A minibinder for a bacterial DUF2442 protein, round by round

The starting design is a 93-residue minibinder that lays two helices against a bacterial DUF2442 domain-containing protein. Nothing here was measured in an experiment: both the structures and the effects on binding are computational predictions.

Target sequence: MLLDVIHVEACNDFSLRLQFENGEWRRFDMTPWLSLKPWSRIQSLGEFRRARVDYGTVVWPGEIDIAPETLYDQSEPLIELSQSDGSARTYHNTGTHKVKNP

Starting binder: MKTPRELTIIFIKSSISQAQEFLENIDKFNIEEAKKSYIKMLRGGRTTFAFAEDALEKNPDDKEIRELAEKLLKLVLEGIKEYKKKVEEYLNQ

On the binder's first helix, L7 and F11 rest on a largely nonpolar target surface that includes W33, L36 and W39, while S14 and S17 hydrogen-bond to target T70 and E69. The second helix covers target Y55, forms salt bridges with target D4, D54 and E63, and sets its own T47 and F51 against target P38 and W39. Each round alters the parent sequence, meaning the best design so far, and is judged against it.

Round 1. F11E puts an acid in place of a ring that touches target W33, W39, I66, A67 and T70. With F11E, the binder is predicted to bind far more tightly, and the variant becomes the parent. The glutamate still meets W39 and adds hydrogen bonds to T70 and the backbone of A67. Despite its greasy neighbours, this spot seems to suit a polar, acidic group.

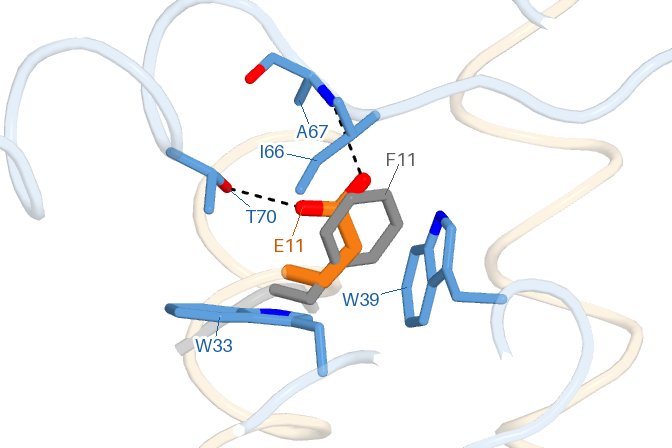
F11E beside target W33, W39, I66, A67 and T70, with the old side chain in gray, the new one in orange and target residues in blue. Throughout, dashed lines are the polar contacts of just the one model drawn; the description keeps to bonds found in a majority of the models.

Round 2. E21D shortens an acid that leans on target L2. It renders the binder neither more nor less potent in predicted binding, so the parent stays. Aspartate still reaches L2, which suggests that the extra length does little.

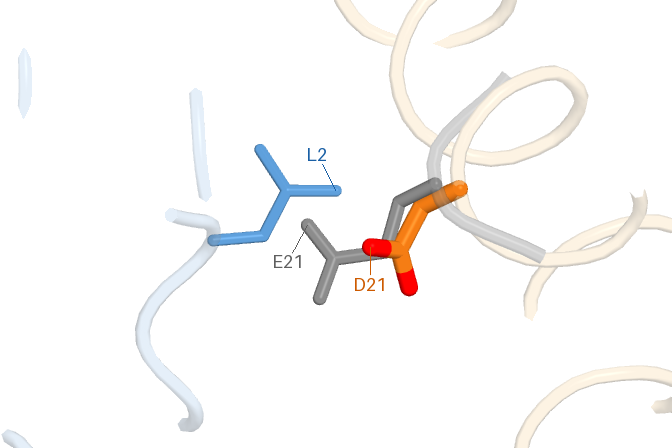
E21D next to target L2.

Round 3. Let's talk about E11Q and S14H, made together. Binder E11 contacts target W39, A67 and T70, and S14 hydrogen-bonds to both the side chain and backbone of T70. The pair badly hurts predicted binding and is dropped. No reliable bound arrangement emerges, so the new contacts are unknown. Losing the charge or crowding T70 with histidine could each be responsible.

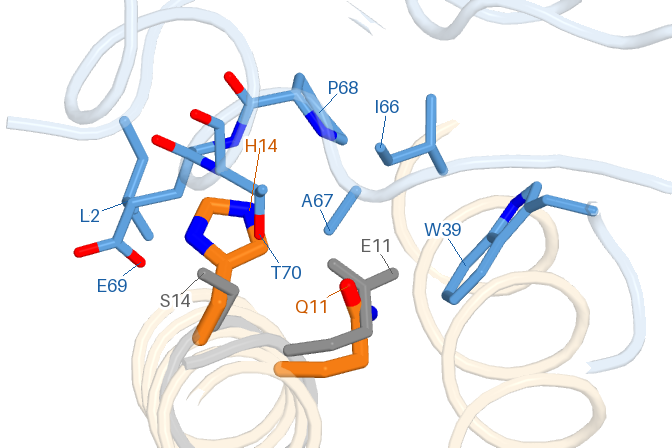
E11Q and S14H laid onto the parent's pose, near target residues including W39, A67, E69 and T70.

Round 4. S17N enlarges a serine that touches target L2 and hydrogen-bonds to target E69. Bearing this substitution, the binder is expected to bind more strongly, and N17 is carried forward. Asparagine gives up L2 but keeps the hydrogen bond and also lies against E69, probably making a snugger polar contact. Elsewhere, binder D54 gains a salt bridge to target K37.

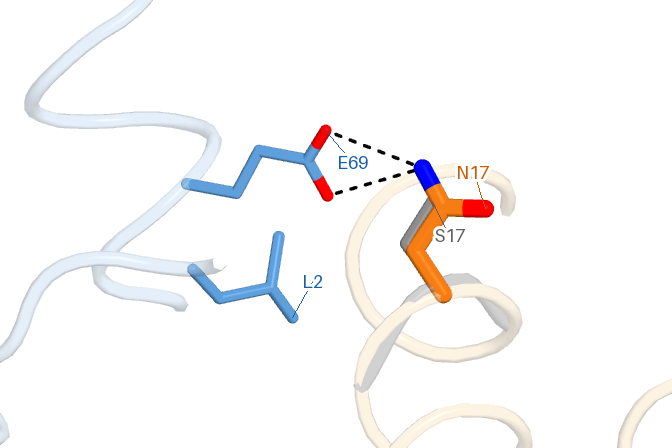
S17N with target L2 and E69.

Round 5. N17F swaps that partner of target E69 for an aromatic ring. In the N17F variant, the modelled bond with the target is far weaker than in the parent, which is retained. The ring touches E69 but cannot hydrogen-bond to it, and binder K40 loses contact with target Y55. Putting a nonpolar group against a carboxylate is the likely cost.

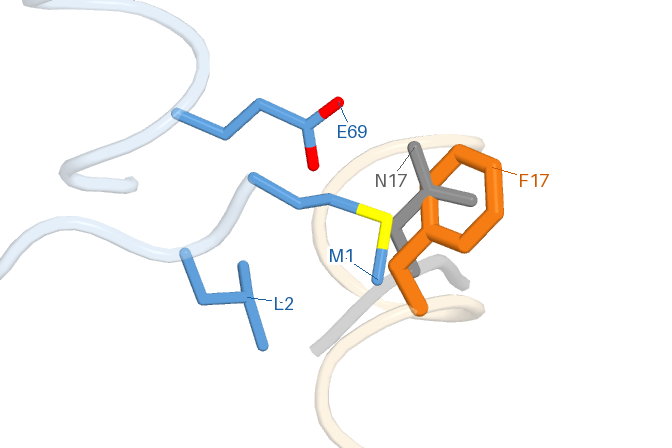
N17F with target M1, L2 and E69.

Round 6. L7S puts a small polar residue where leucine nestles among target P32, W33 and L36. With L7S, the binder appears in the prediction to bind far less tightly, so leucine stays. The variant cannot be placed on the target with confidence. Serine is presumably too short and too polar to cover this hydrophobic patch.

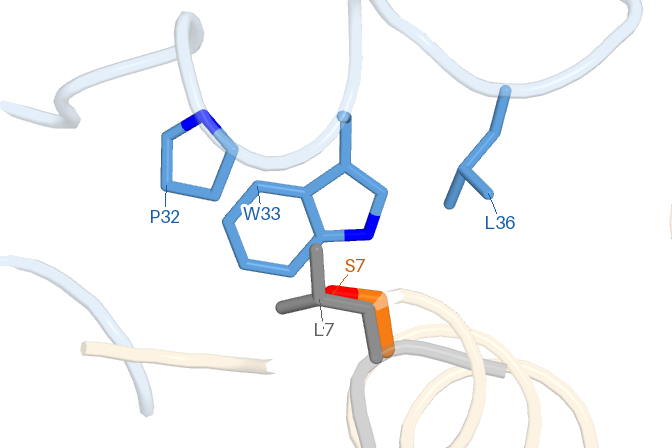
L7S with target P32, W33 and L36.

Round 7. R46D reverses the charge of an arginine that forms a salt bridge with target E63 and hydrogen-bonds to its backbone. It leaves the binder about as potent in computed binding, and is not kept. The aspartate finds no lasting partner on the target. The arginine's contacts apparently add little on balance, as often happens when water competes for charged groups.

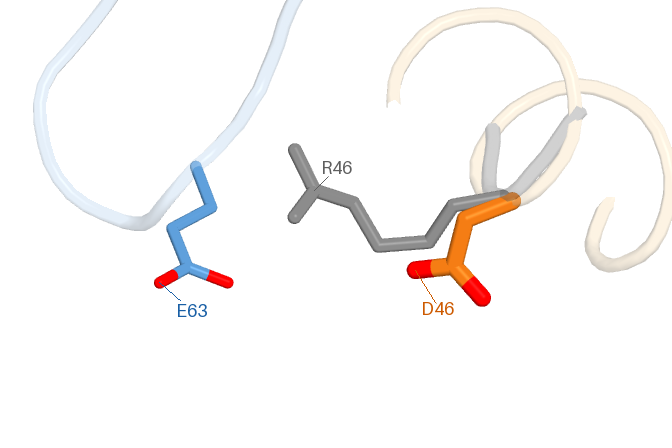
R46D next to target E63.

Round 8. Let's talk about E21S and R43K. Binder E21 touches target L2, while R43 engages target D54 through a salt bridge and a hydrogen bond to its backbone. Together they help predicted binding, and both enter the parent. S21 only grazes L2, and K43 rests on target Y55, which binder K36 no longer touches. These contacts don't readily explain the gain, and neither substitution can be credited alone.

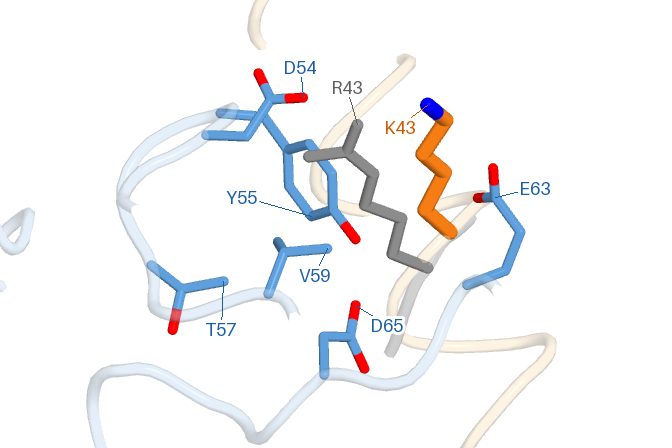
R43K with target D54, Y55, T57, V59, E63 and D65.

Round 9. F51A removes a ring that sits against target P38 and W39. Bearing F51A, the binder is predicted to bind more strongly, and this becomes the parent. Alanine still touches W39, and neighbouring binder A50 now meets P38. Removing the ring may let the helix settle better, even though binder E11 ends up near the like charge of target D65.

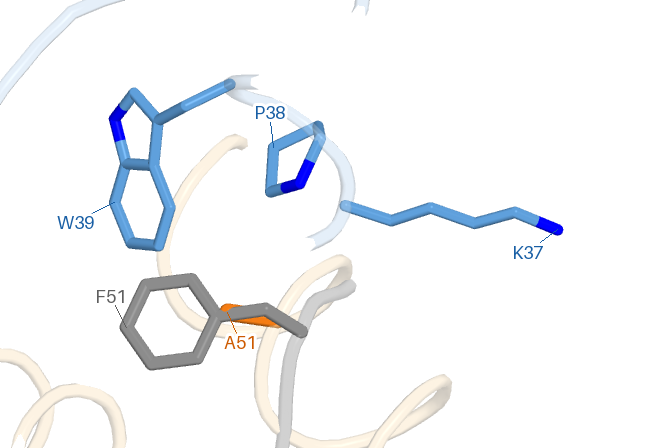
F51A with target K37, P38 and W39.

Round 10. I10W puts a large ring system in place of an isoleucine touching target T70 and Q74. In this variant, the computed bond with the target is weaker than in the parent, so I10 remains. Tryptophan keeps both contacts and adds target D73, but binder S14 loses its hydrogen bond to the T70 backbone. The bulk may disturb the neighbouring polar fit.

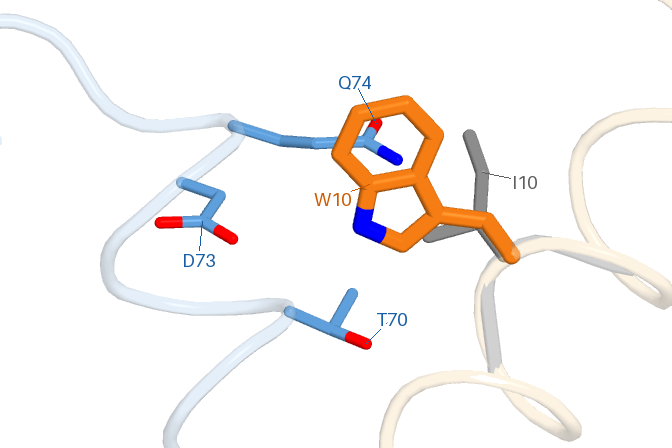
I10W with target T70, D73 and Q74.

Round 11. E11D shortens the glutamate, which now lies against target W39, I66 and A67 and hydrogen-bonds to T70 and the A67 backbone. With E11D, the modelled binder appears to bind about as tightly, and the parent is unchanged. Aspartate retains only the W39 contact. This suggests that acidic character matters more here than those particular hydrogen bonds.

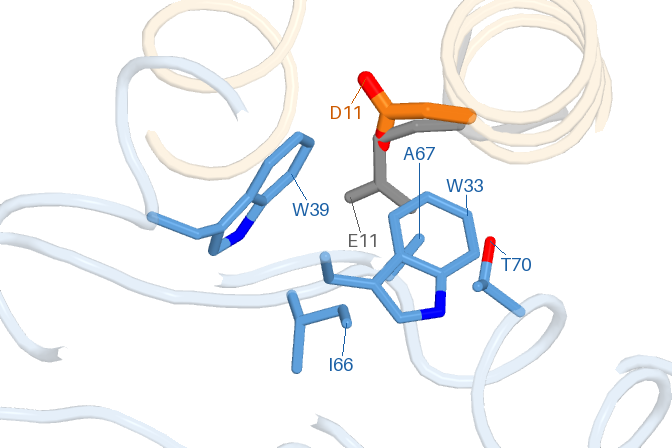
E11D with target W33, W39, I66, A67 and T70.

Round 12. I10K and A51R add positive charges where isoleucine touches target T70 and Q74 and alanine touches target W39. The pair renders the binder neither more nor less potent in predicted binding, and is not adopted. K10 keeps T70 and forms a salt bridge with target D73. R51 lies along target L36 and W39 and hydrogen-bonds to the K37 backbone. Each may be neutral, or their effects may cancel.

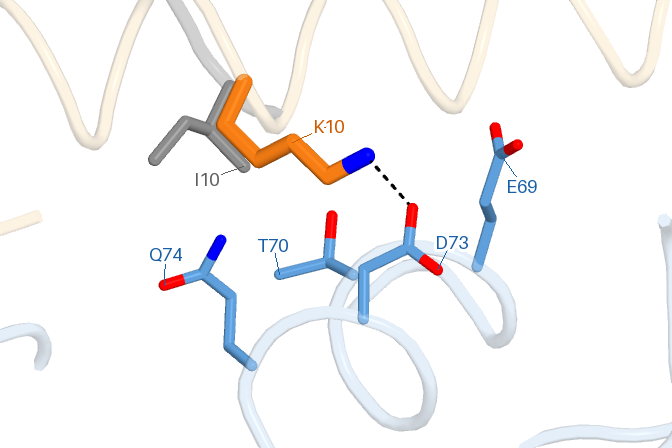
I10K with target E69, T70, D73 and Q74.

Round 13. Let's talk about L7I, which moves the branch point of the side chain facing target P32, W33 and L36. It doesn't appreciably change predicted binding, and L7 stays. Isoleucine covers the same residues, so either hydrophobic shape seems to serve. Nearby, binder E11 shifts, trading its hydrogen bond to the target A67 backbone for one to W33.

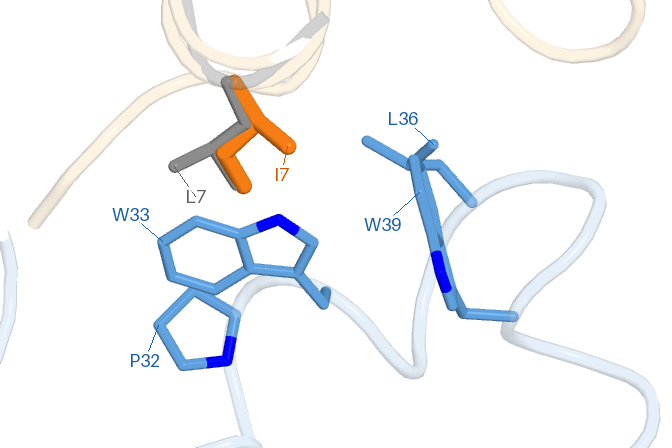
L7I with target P32, W33, L36 and W39.

Round 14. N17R and K40G replace the asparagine bonded to target E69 and a lysine that pairs with target D4 and leans on Y55. Bearing both, the binder is expected to bind with roughly unchanged strength, so the parent stands. R17 forms a salt bridge with E69, while G40 scarcely reaches Y55. Binder K36 takes over the contacts with D4 and Y55, which may cushion the loss of the lysine.

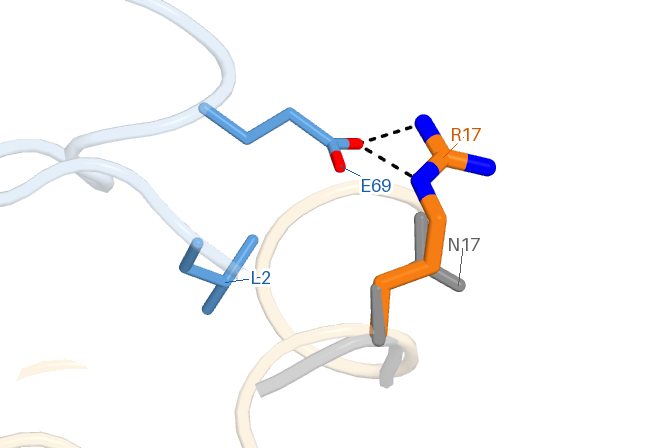
N17R with target L2 and E69.

Round 15. M1W changes the binder's first residue, which lies in a loop and has no persistent contact with the target. In the M1W variant, the predicted bond is about as strong as in the parent, and methionine is retained. Tryptophan finds no stable contact either, probably because this position lies outside the interface.

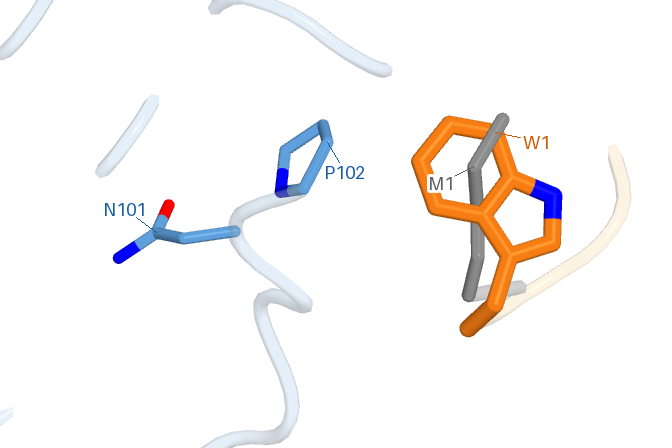
M1W with target N101 and P102.

Round 16. E11F restores the starting ring in place of the glutamate that contacts target W39, I66, A67 and T70. With E11F, the binder is computed to bind less tightly, so E11 stays. Phenylalanine touches the same residues without hydrogen bonding, and binder T47 loses its bonds to the backbone of target E63 and D65. As in round 1, the site seems to prefer an acid to a bulky ring.

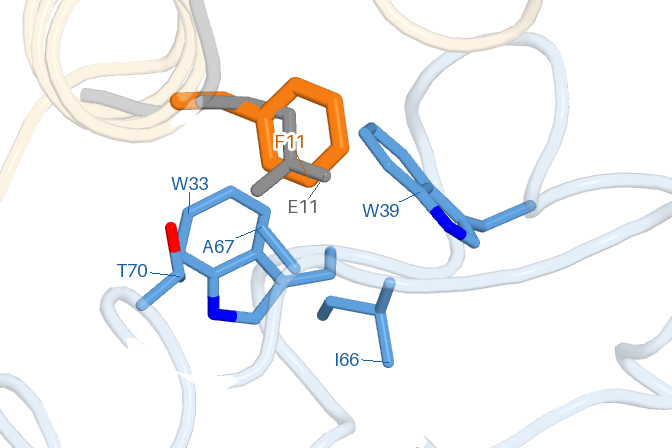
E11F with target W33, W39, I66, A67 and T70.

Round 17. T47S takes a methyl group from a threonine that touches target P38 and W39 and hydrogen-bonds to D65 and the backbone of E63 and D65. It leaves predicted binding potency about the same, and is not carried forward. Serine keeps only the contacts with D65, hydrogen bonds included, suggesting that a small hydroxyl-bearing residue is enough.

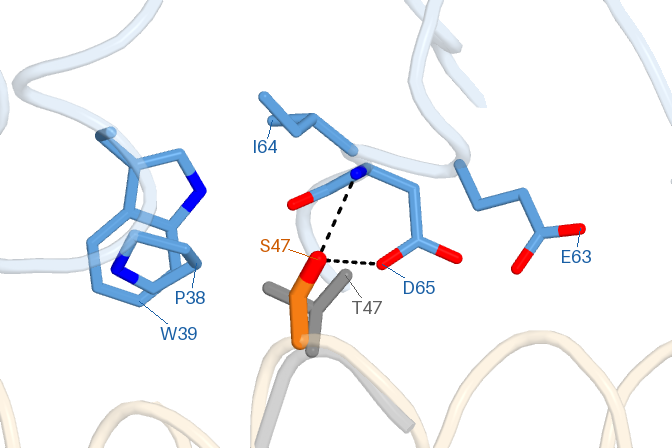
T47S with target P38, W39, E63, I64 and D65.

The best design of the series is the parent from round 9, carrying F11E, S17N, E21S, R43K and F51A. It is predicted to bind far better than the start, and its interface is modelled with confidence.

Final binder: MKTPRELTIIEIKSSINQAQSFLENIDKFNIEEAKKSYIKMLKGGRTTFAAAEDALEKNPDDKEIRELAEKLLKLVLEGIKEYKKKVEEYLNQ

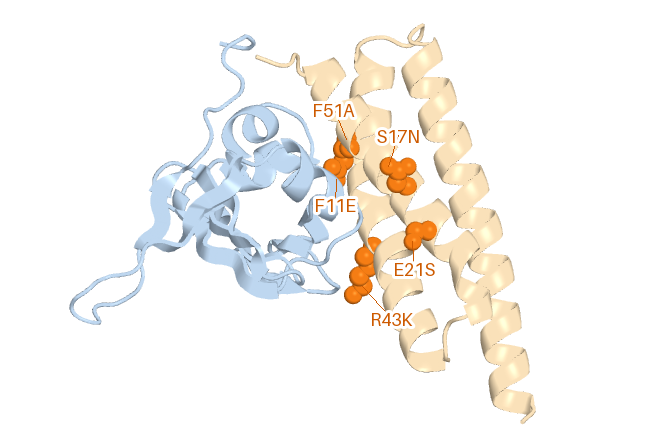
The whole final complex, with the target in pale blue, the binder in pale orange and the side chains that differ from the start as orange spheres.

So what does this target want? On the binder's first helix, the predictions favor leucine or isoleucine at position 7 to cover target P32, W33 and L36, and an acid at position 11 beside target W39 and T70. At position 17 they favor a hydrogen-bond donor for target E69, with asparagine ahead of serine. Binder I10 and S14 complete the fit around target T70, though S14 is never varied alone.

On the second helix, the predictions favor alanine over phenylalanine at position 51, and accept threonine or serine at 47 for hydrogen bonding to target D65. Binder K43 against target Y55 is favored in combination with S21. Individual salt bridges seem to count for less: the one from binder R46 can go at no clear predicted cost.

The changes to avoid, by these predictions, are serine at binder position 7, the E11Q and S14H pair, and large aromatic side chains at positions 10, 11 and 17. Those rings all reach the target, yet each is predicted to bind less well than the smaller residue in the final design.